Student: We have a nanobody designed against a bacterial peptidyl-prolyl cis-trans isomerase.

Target: MKYTVLKEGIGTDIKAGDQASVHYIGWLKDNGNLFDSSRQRGNPFVFPVGAGRVIRGWDIGVDMMKVGGHWIFILPPELAYGQRGAGGDIPPGATLVFDVEVLGIQ

Starting nanobody: QVKLEESGGGLVQAGGSLRLSCAASGSFSLISHMGWFRQAPGKEREFVADIKISDSSTYYADSVKGRFTIYRDNYKNTVYLQMNSLKPEDTAVYYCNAIHHSKVGQYWGQGTQVTVSS

Backbone model:
């Protein structure tokens, strides 16, 4: 996977087992179509890092971040939804792009 | 927070039928898609079928299209896979999978064995 650091953050390093609170925007690399945004919903997404409760690219990527960090991830399909996709929303074999900001640890 | 439990696997003769069930417990309102994967010994896990919860639209792998039907029970938080015209190559462990509304969260069941004898 590839990533770009927009803001490193100065807070605590994220570790496996942390309940990370994030804002994110996700879109398809090939056509730029947005498939989800926590910012549009107005609520952060909270998940346990490294627990297999998110796509693998997120478990790897968010583990590298700090609180206050803001990164862009480009996830190949094997780190996202592979050939399964998410019917009607994410096509099979899609490369996903995520704008992810870590707001805190809960 | 979501738990998936598969059932309905077993031994069946070629040409026969079987219905798998996946019951979701916990926060079902958080799920955008439910589906089935299968894994035969020595092979990679492969996609079988998917259903979008919001509108019940369905999606199938080419290898099962026309033989398998995925559908849901609106009242039981359960998704079914009706498998008809079964072949020995359909033999695998079948896993239920759910995608969270975030489109990044997902959940897996523990699997149920389907064995199709010739």
């Amino acid at each position: 996977m590839k990533y770009t650091v927009l803001k490193e953050g100065i807070g605590t390093d994220i570790k496996a087992g942390d309940q990370a609170s994030v804002h994110y925007i996700g879109w398809l690399k090939d056509n730029g179509n947005l498939f989800d945004s926590s910012r549009q919903r107005g609520n952060p997404f909270v998940f346990p890092v490294g627990a297999g409760r998110v796509i693998r690219g997120w478990d790897i990527g968010v583990d590298m971040m700090k609180v206050g960090g803001h990164w862009i991830f480009i996830l190949p399909p094997e780190l996202a939804y592979g050939q399964r996709g998410a019917g009607g929303d994410i096509p099979p074999g899609a490369t996903l792009v995520f704008d992810v900001e870590v707001l805190g640890i809960q | 927070q979501v738990k998936l439990e598969e059932s309905g696997g077993g031994l069946v003769q070629a040409g026969g039928s079987l219905r798998l069930s996946c019951a979701a417990s916990g926060s079902f309102s958080l799920i955008s898609h439910m589906g089935w994967f299968r894994q035969a010994p020595g092979k990679e896990r492969e996609f079988v079928a998917d259903i979008k919860i919001s509108d019940s639209s369905t999606y199938y792998a080419d290898s099962v299209k026309g033989r398998f039907t995925i559908y849901r029970d609106n009242y039981k938080n359960t998704v079914y896979l009706q498998m008809n015209s079964l072949k020995p190559e359909d033999t695998a462990v079948y896993y239920c999978n759910a995608i969270h509304h975030s489109k990044v969260g997902q959940y897996w069941g523990q699997g149920t064995q389907v064995t199709v004898s010739s």

How does it sit?

Tutor: All structures and binding effects here are computed, not measured. Numbering runs sequentially along each chain, without an antibody scheme. The binder's CDR3 lies against the target's F45, I55, W58 and Y81, while binder F37, F47, D50, N97 and I99 surround target R84. This design is our first reference, the best so far against which each trial is compared.

Student: Binder K103 packs against target F35, D36 and D89, and its backbone hydrogen-bonds to Y81. Would K103R leave binding unaffected?

Tutor: No, predicted binding drops, and no reliable pose emerges. The charge is conserved, so arginine's broader tip may be the difficulty.

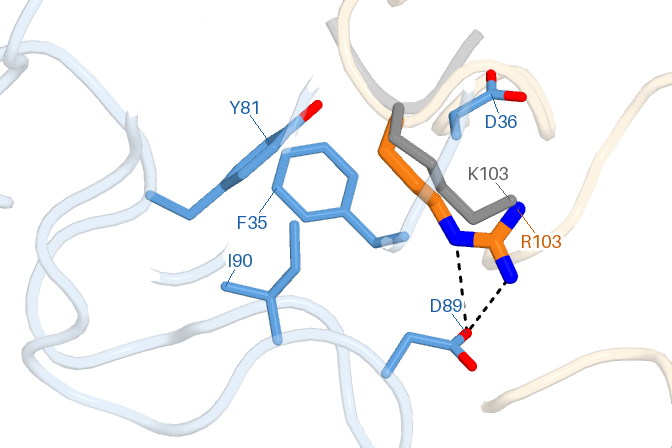
K103R near target F35, D36, Y81 and D89, with the old side chain gray, the new one orange and target residues blue. The close-ups each come from a single predicted structure, whose polar contacts are dashed; the text follows the consensus of the predictions, so the two can differ.

Student: In CDR2, Y59 contacts target G87 and G88. In CDR3, S102 touches F45 and hydrogen-bonds through its backbone to Y24. Should Y59S with S102G enhance or reduce affinity?

Tutor: A large reduction is expected, with the pose uncertain. Lost packing or a floppier loop could explain it, but neither mutation is isolated.

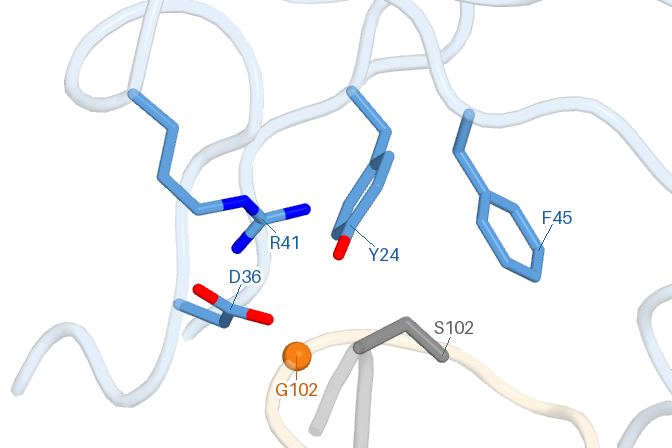
S102G, laid onto the earlier design's pose, near target Y24, D36, R41 and F45.

Student: H33, in CDR1, packs against target A86 and hydrogen-bonds to G87 and D89. Is H33R a stronger or weaker binder?

Tutor: Far weaker in the prediction, with no dependable placement. A compact ring probably suits this target loop better than a long, charged chain.

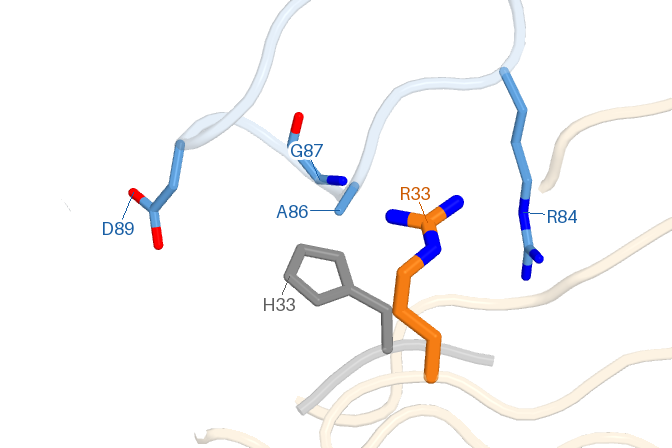
H33R near target R84, A86, G87 and D89.

Student: Back to K103, beside target F35, D36 and D89. Would K103Y strengthen the grip?

Tutor: No, the modelled grip weakens and the pose is unresolved. Tyrosine may be too bulky and rigid here.

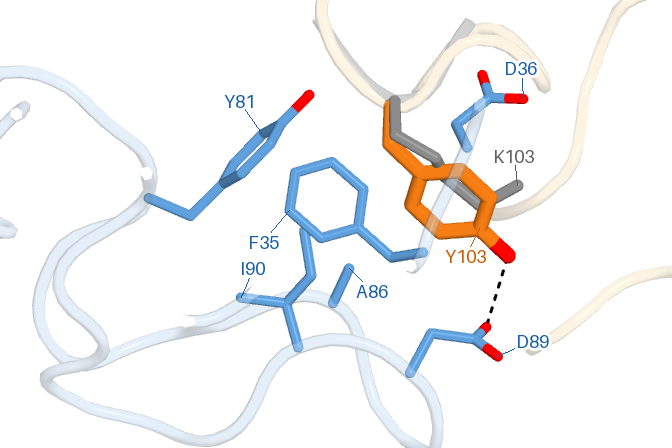
K103Y near target F35, D36, Y81 and D89.

Student: S102 meets target Y24 and F45. Any penalty from S102A?

Tutor: None predicted, and no bonus, so the reference stands. Alanine packs against both rings, suggesting that serine's hydroxyl is dispensable.

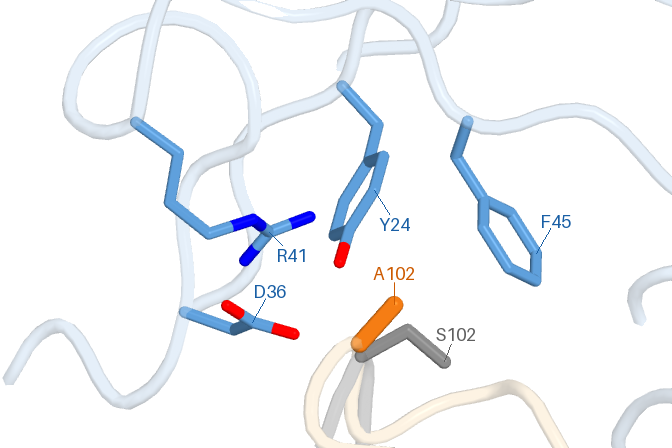
S102A near target Y24, D36, R41 and F45.

Student: Near S102, V104 packs against target F45, I55, W58 and F98, with a backbone hydrogen bond to I55. Should I prioritize S102T with V104P?

Tutor: Yes, predicted binding rises, and this becomes the reference. P104 packs against Y24, F45, V54 and W58 and keeps the I55 bond, while T102 only grazes the target. Proline may stiffen the loop while fitting the aromatic pocket, as an enzyme that handles prolines might favor, but the two mutations share the credit.

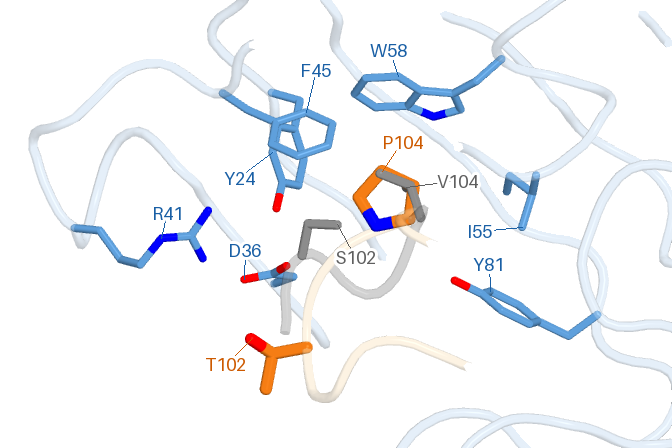
V104P and S102T near target Y24, R41, F45, I55 and W58.

Student: I99 packs against target Y81, R84 and A86. Would I99V leave binding unchanged?

Tutor: No, computed binding falls. Valine retains only Y81, so isoleucine's extra carbon seems needed to reach the others.

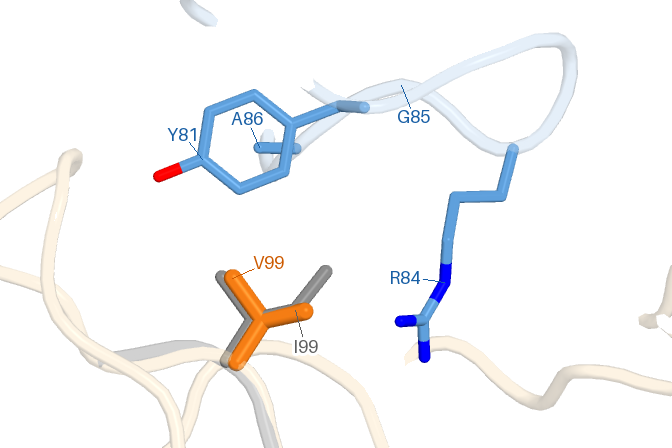
I99V near target Y81, R84 and A86.

Student: G105 just brushes target R53, V54 and Y81. Is G105Q expected to enhance or reduce affinity?

Tutor: It is expected to enhance it, and joins the reference. Glutamine packs against F45, plausibly covering surface that glycine cannot. Binder S32 and Q106 also gain hydrogen bonds to the target's backbone at G87 and G52 respectively, while H33 loses its bond to G87.

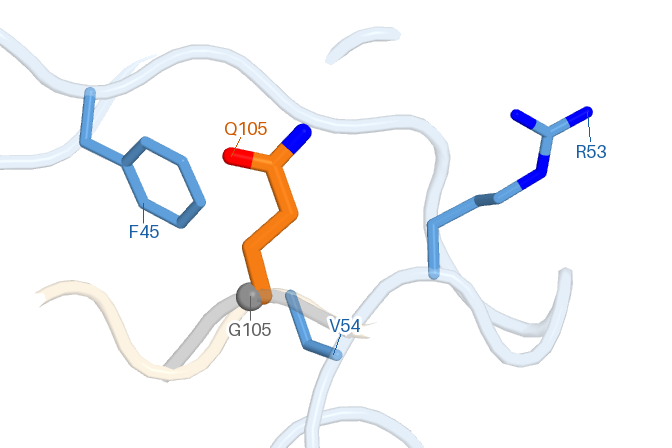
G105Q near target F45, R53 and V54.

Student: K103 now packs against target F45 and the like-charged R41, still bonding to Y81. Is K103R stronger or weaker in this setting?

Tutor: Weaker, as modelled. Arginine makes backbone bonds to D36 and Y81 but loses F45 and remains near R41's positive charge. Again, its shape seems a poorer fit.

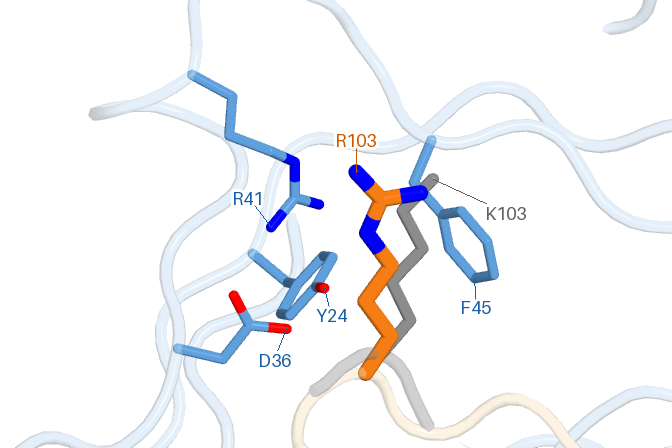
K103R near target Y24, D36, R41 and F45.

Student: H33 now contacts target A86 and hydrogen-bonds to R84's backbone, while P104 sits among Y24, F45, I55 and W58. Would H33M with P104M tighten the grip?

Tutor: No, the predicted grip is far weaker, with no trustworthy pose. Methionine offers neither histidine's polar ring nor proline's rigidity, and either loss could be responsible.

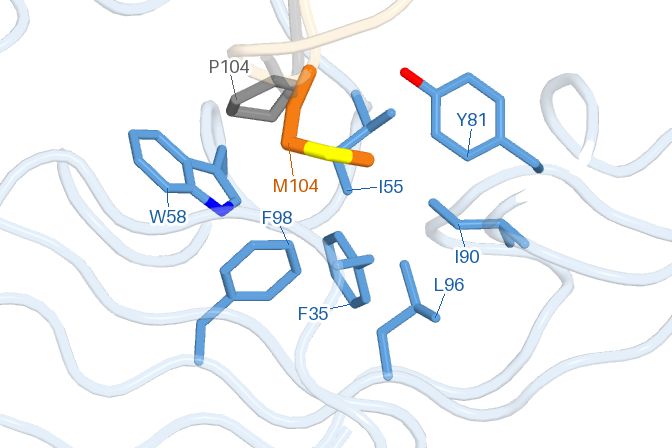
P104M near target I55, W58, Y81 and F98.

Student: H101 makes only glancing contact with target G87. Any penalty from H101E?

Tutor: None; it is a predicted bonus, and we carry it forward. Glutamate merely skims A86, G87 and G88, so the contacts don't explain the gain.

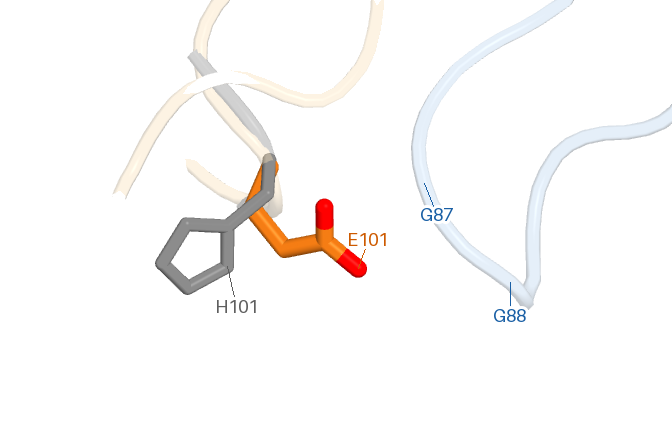
H101E near target G87 and G88.

Student: H33 holds target R84 and A86, and E101 skims A86 through G88. Should I prioritize H33Y with E101R?

Tutor: No, predicted binding falls steeply and the pose becomes uncertain. The larger ring or the charge reversal could be to blame, though every variant replacing H33 has fared badly.

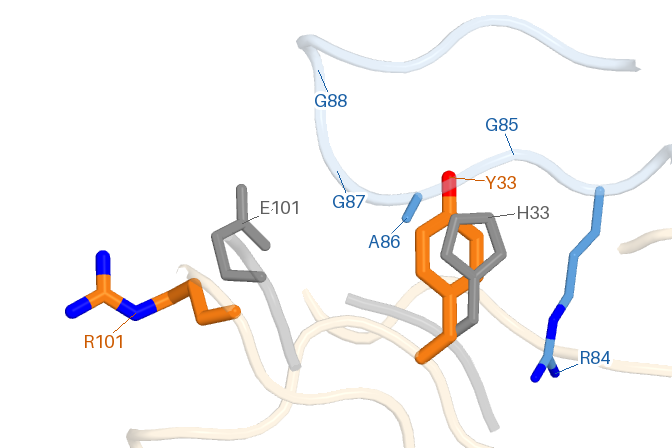
H33Y and E101R near target R84, A86, G87 and G88.

Student: K103 still lies against target R41 and F45. Would K103I leave binding unaffected?

Tutor: No, modelled binding drops. Isoleucine touches F45, but the Y81 bond disappears, as does P104's packing on F45. Removing the like charge apparently cannot make up for a branched chain's poorer fit.

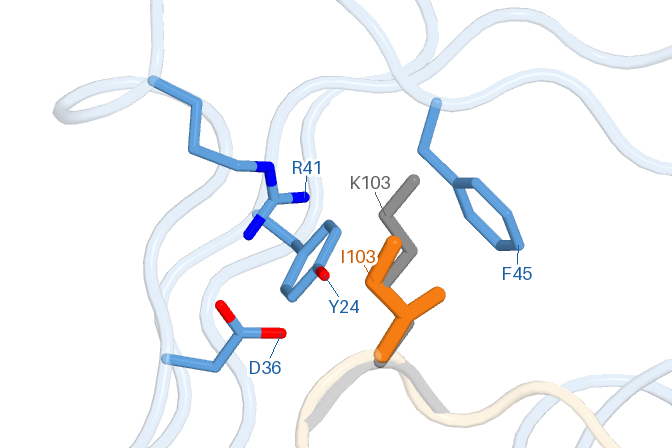
K103I near target Y24, D36, R41 and F45.

Student: At that same spot by R41 and F45, should K103Y now enhance or reduce affinity?

Tutor: A large reduction is expected. Tyrosine keeps the Y81 bond but loses the packing, and H33 loses its bond to R84. Lysine's slender, flexible chain may be what all these replacements lack.

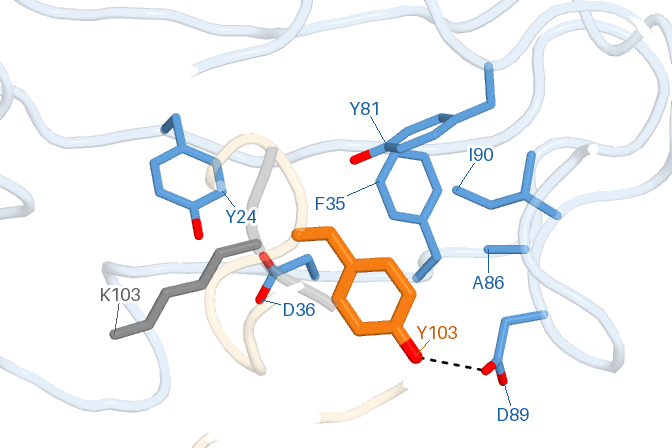
K103Y near target Y24, F35, D36 and Y81.

Student: Y59 now rests on target Q83. Q106 hydrogen-bonds to the backbone of G52, R53 and V54. Is Y59S with Q106L stronger or weaker?

Tutor: Neither; it is predicted to be about on par, so the reference stays. S59 has no lasting contact, while leucine keeps the backbone bond to R53 and packs against V54 and I55. New packing may offset the losses, or both positions may simply be tolerant.

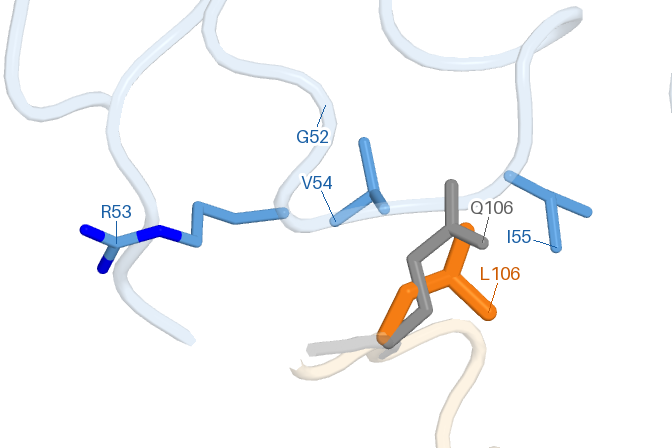
Q106L near target G52, R53, V54 and I55.

Student: Y107 no longer has a consistent target contact. Would Y107W strengthen the grip?

Tutor: Yes, the computed grip strengthens, giving a new reference. Tryptophan only grazes target R53, too little contact to explain the improvement.

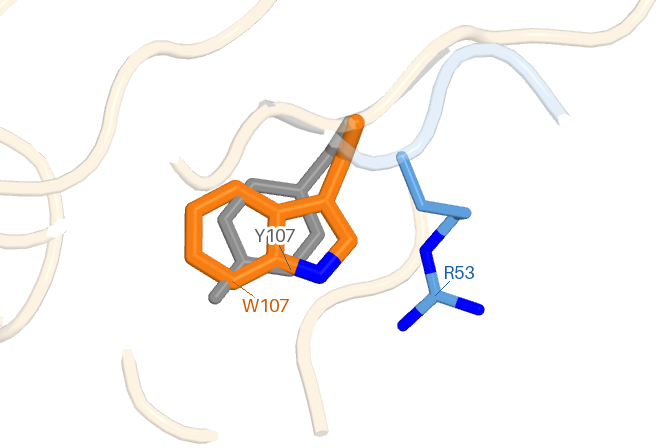
Y107W near target R53.

Student: I99 packs against target Y81 and R84. Any penalty from I99Q?

Tutor: Yes, a large predicted penalty. Glutamine retains only Y81, while binder H33 loses its bond to R84 and W108 its packing on G52. Together with valine's result, this suggests the site needs both nonpolar character and enough reach.

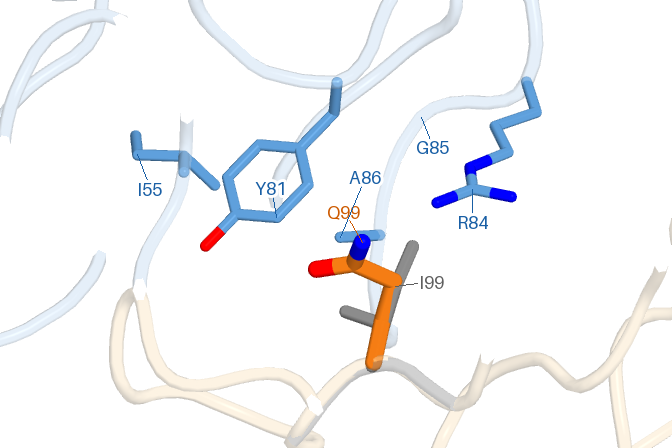
I99Q near target Y81, R84 and A86.

Student: Which design is best overall?

Tutor: The one carrying H101E, S102T, V104P, G105Q and Y107W, all in CDR3. It is predicted to bind far better than the start, with a confidently modelled interface.

Final nanobody: QVKLEESGGGLVQAGGSLRLSCAASGSFSLISHMGWFRQAPGKEREFVADIKISDSSTYYADSVKGRFTIYRDNYKNTVYLQMNSLKPEDTAVYYCNAIHETKPQQWWGQGTQVTVSS

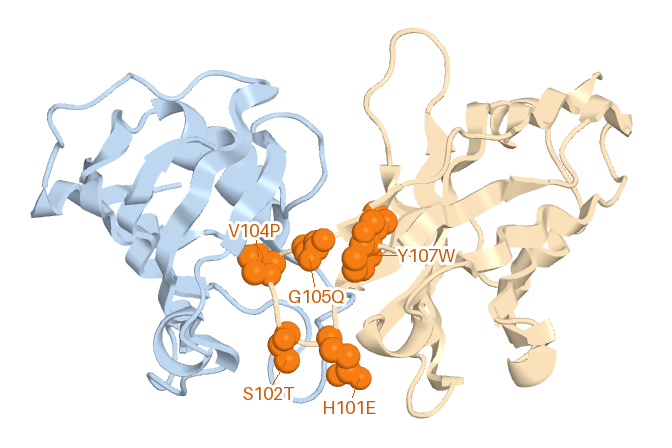
The final complex, with the target pale blue, the binder pale orange and the side chains that differ from the start as orange spheres.

Student: So what does this target want from a binder?

Tutor: The predictions favor proline at binder position 104, tested alongside T102, in the pocket of target Y24, F45, I55 and W58. Beside it, they favor slender K103 and a glutamine at 105 reaching F45, with Q106 and W108 bonding to the target's backbone around G52.

Target R84 is the other anchor, held by nonpolar I99, compact H33 and the untested F37, F47, N97 and salt-bridging D50. Glutamate at 101 and tryptophan at 107 are favored too, though their contacts don't show why.

The predictions argue against arginine, tyrosine or isoleucine at 103, a shorter or polar residue at 99, and replacing H33, where only arginine was tested alone.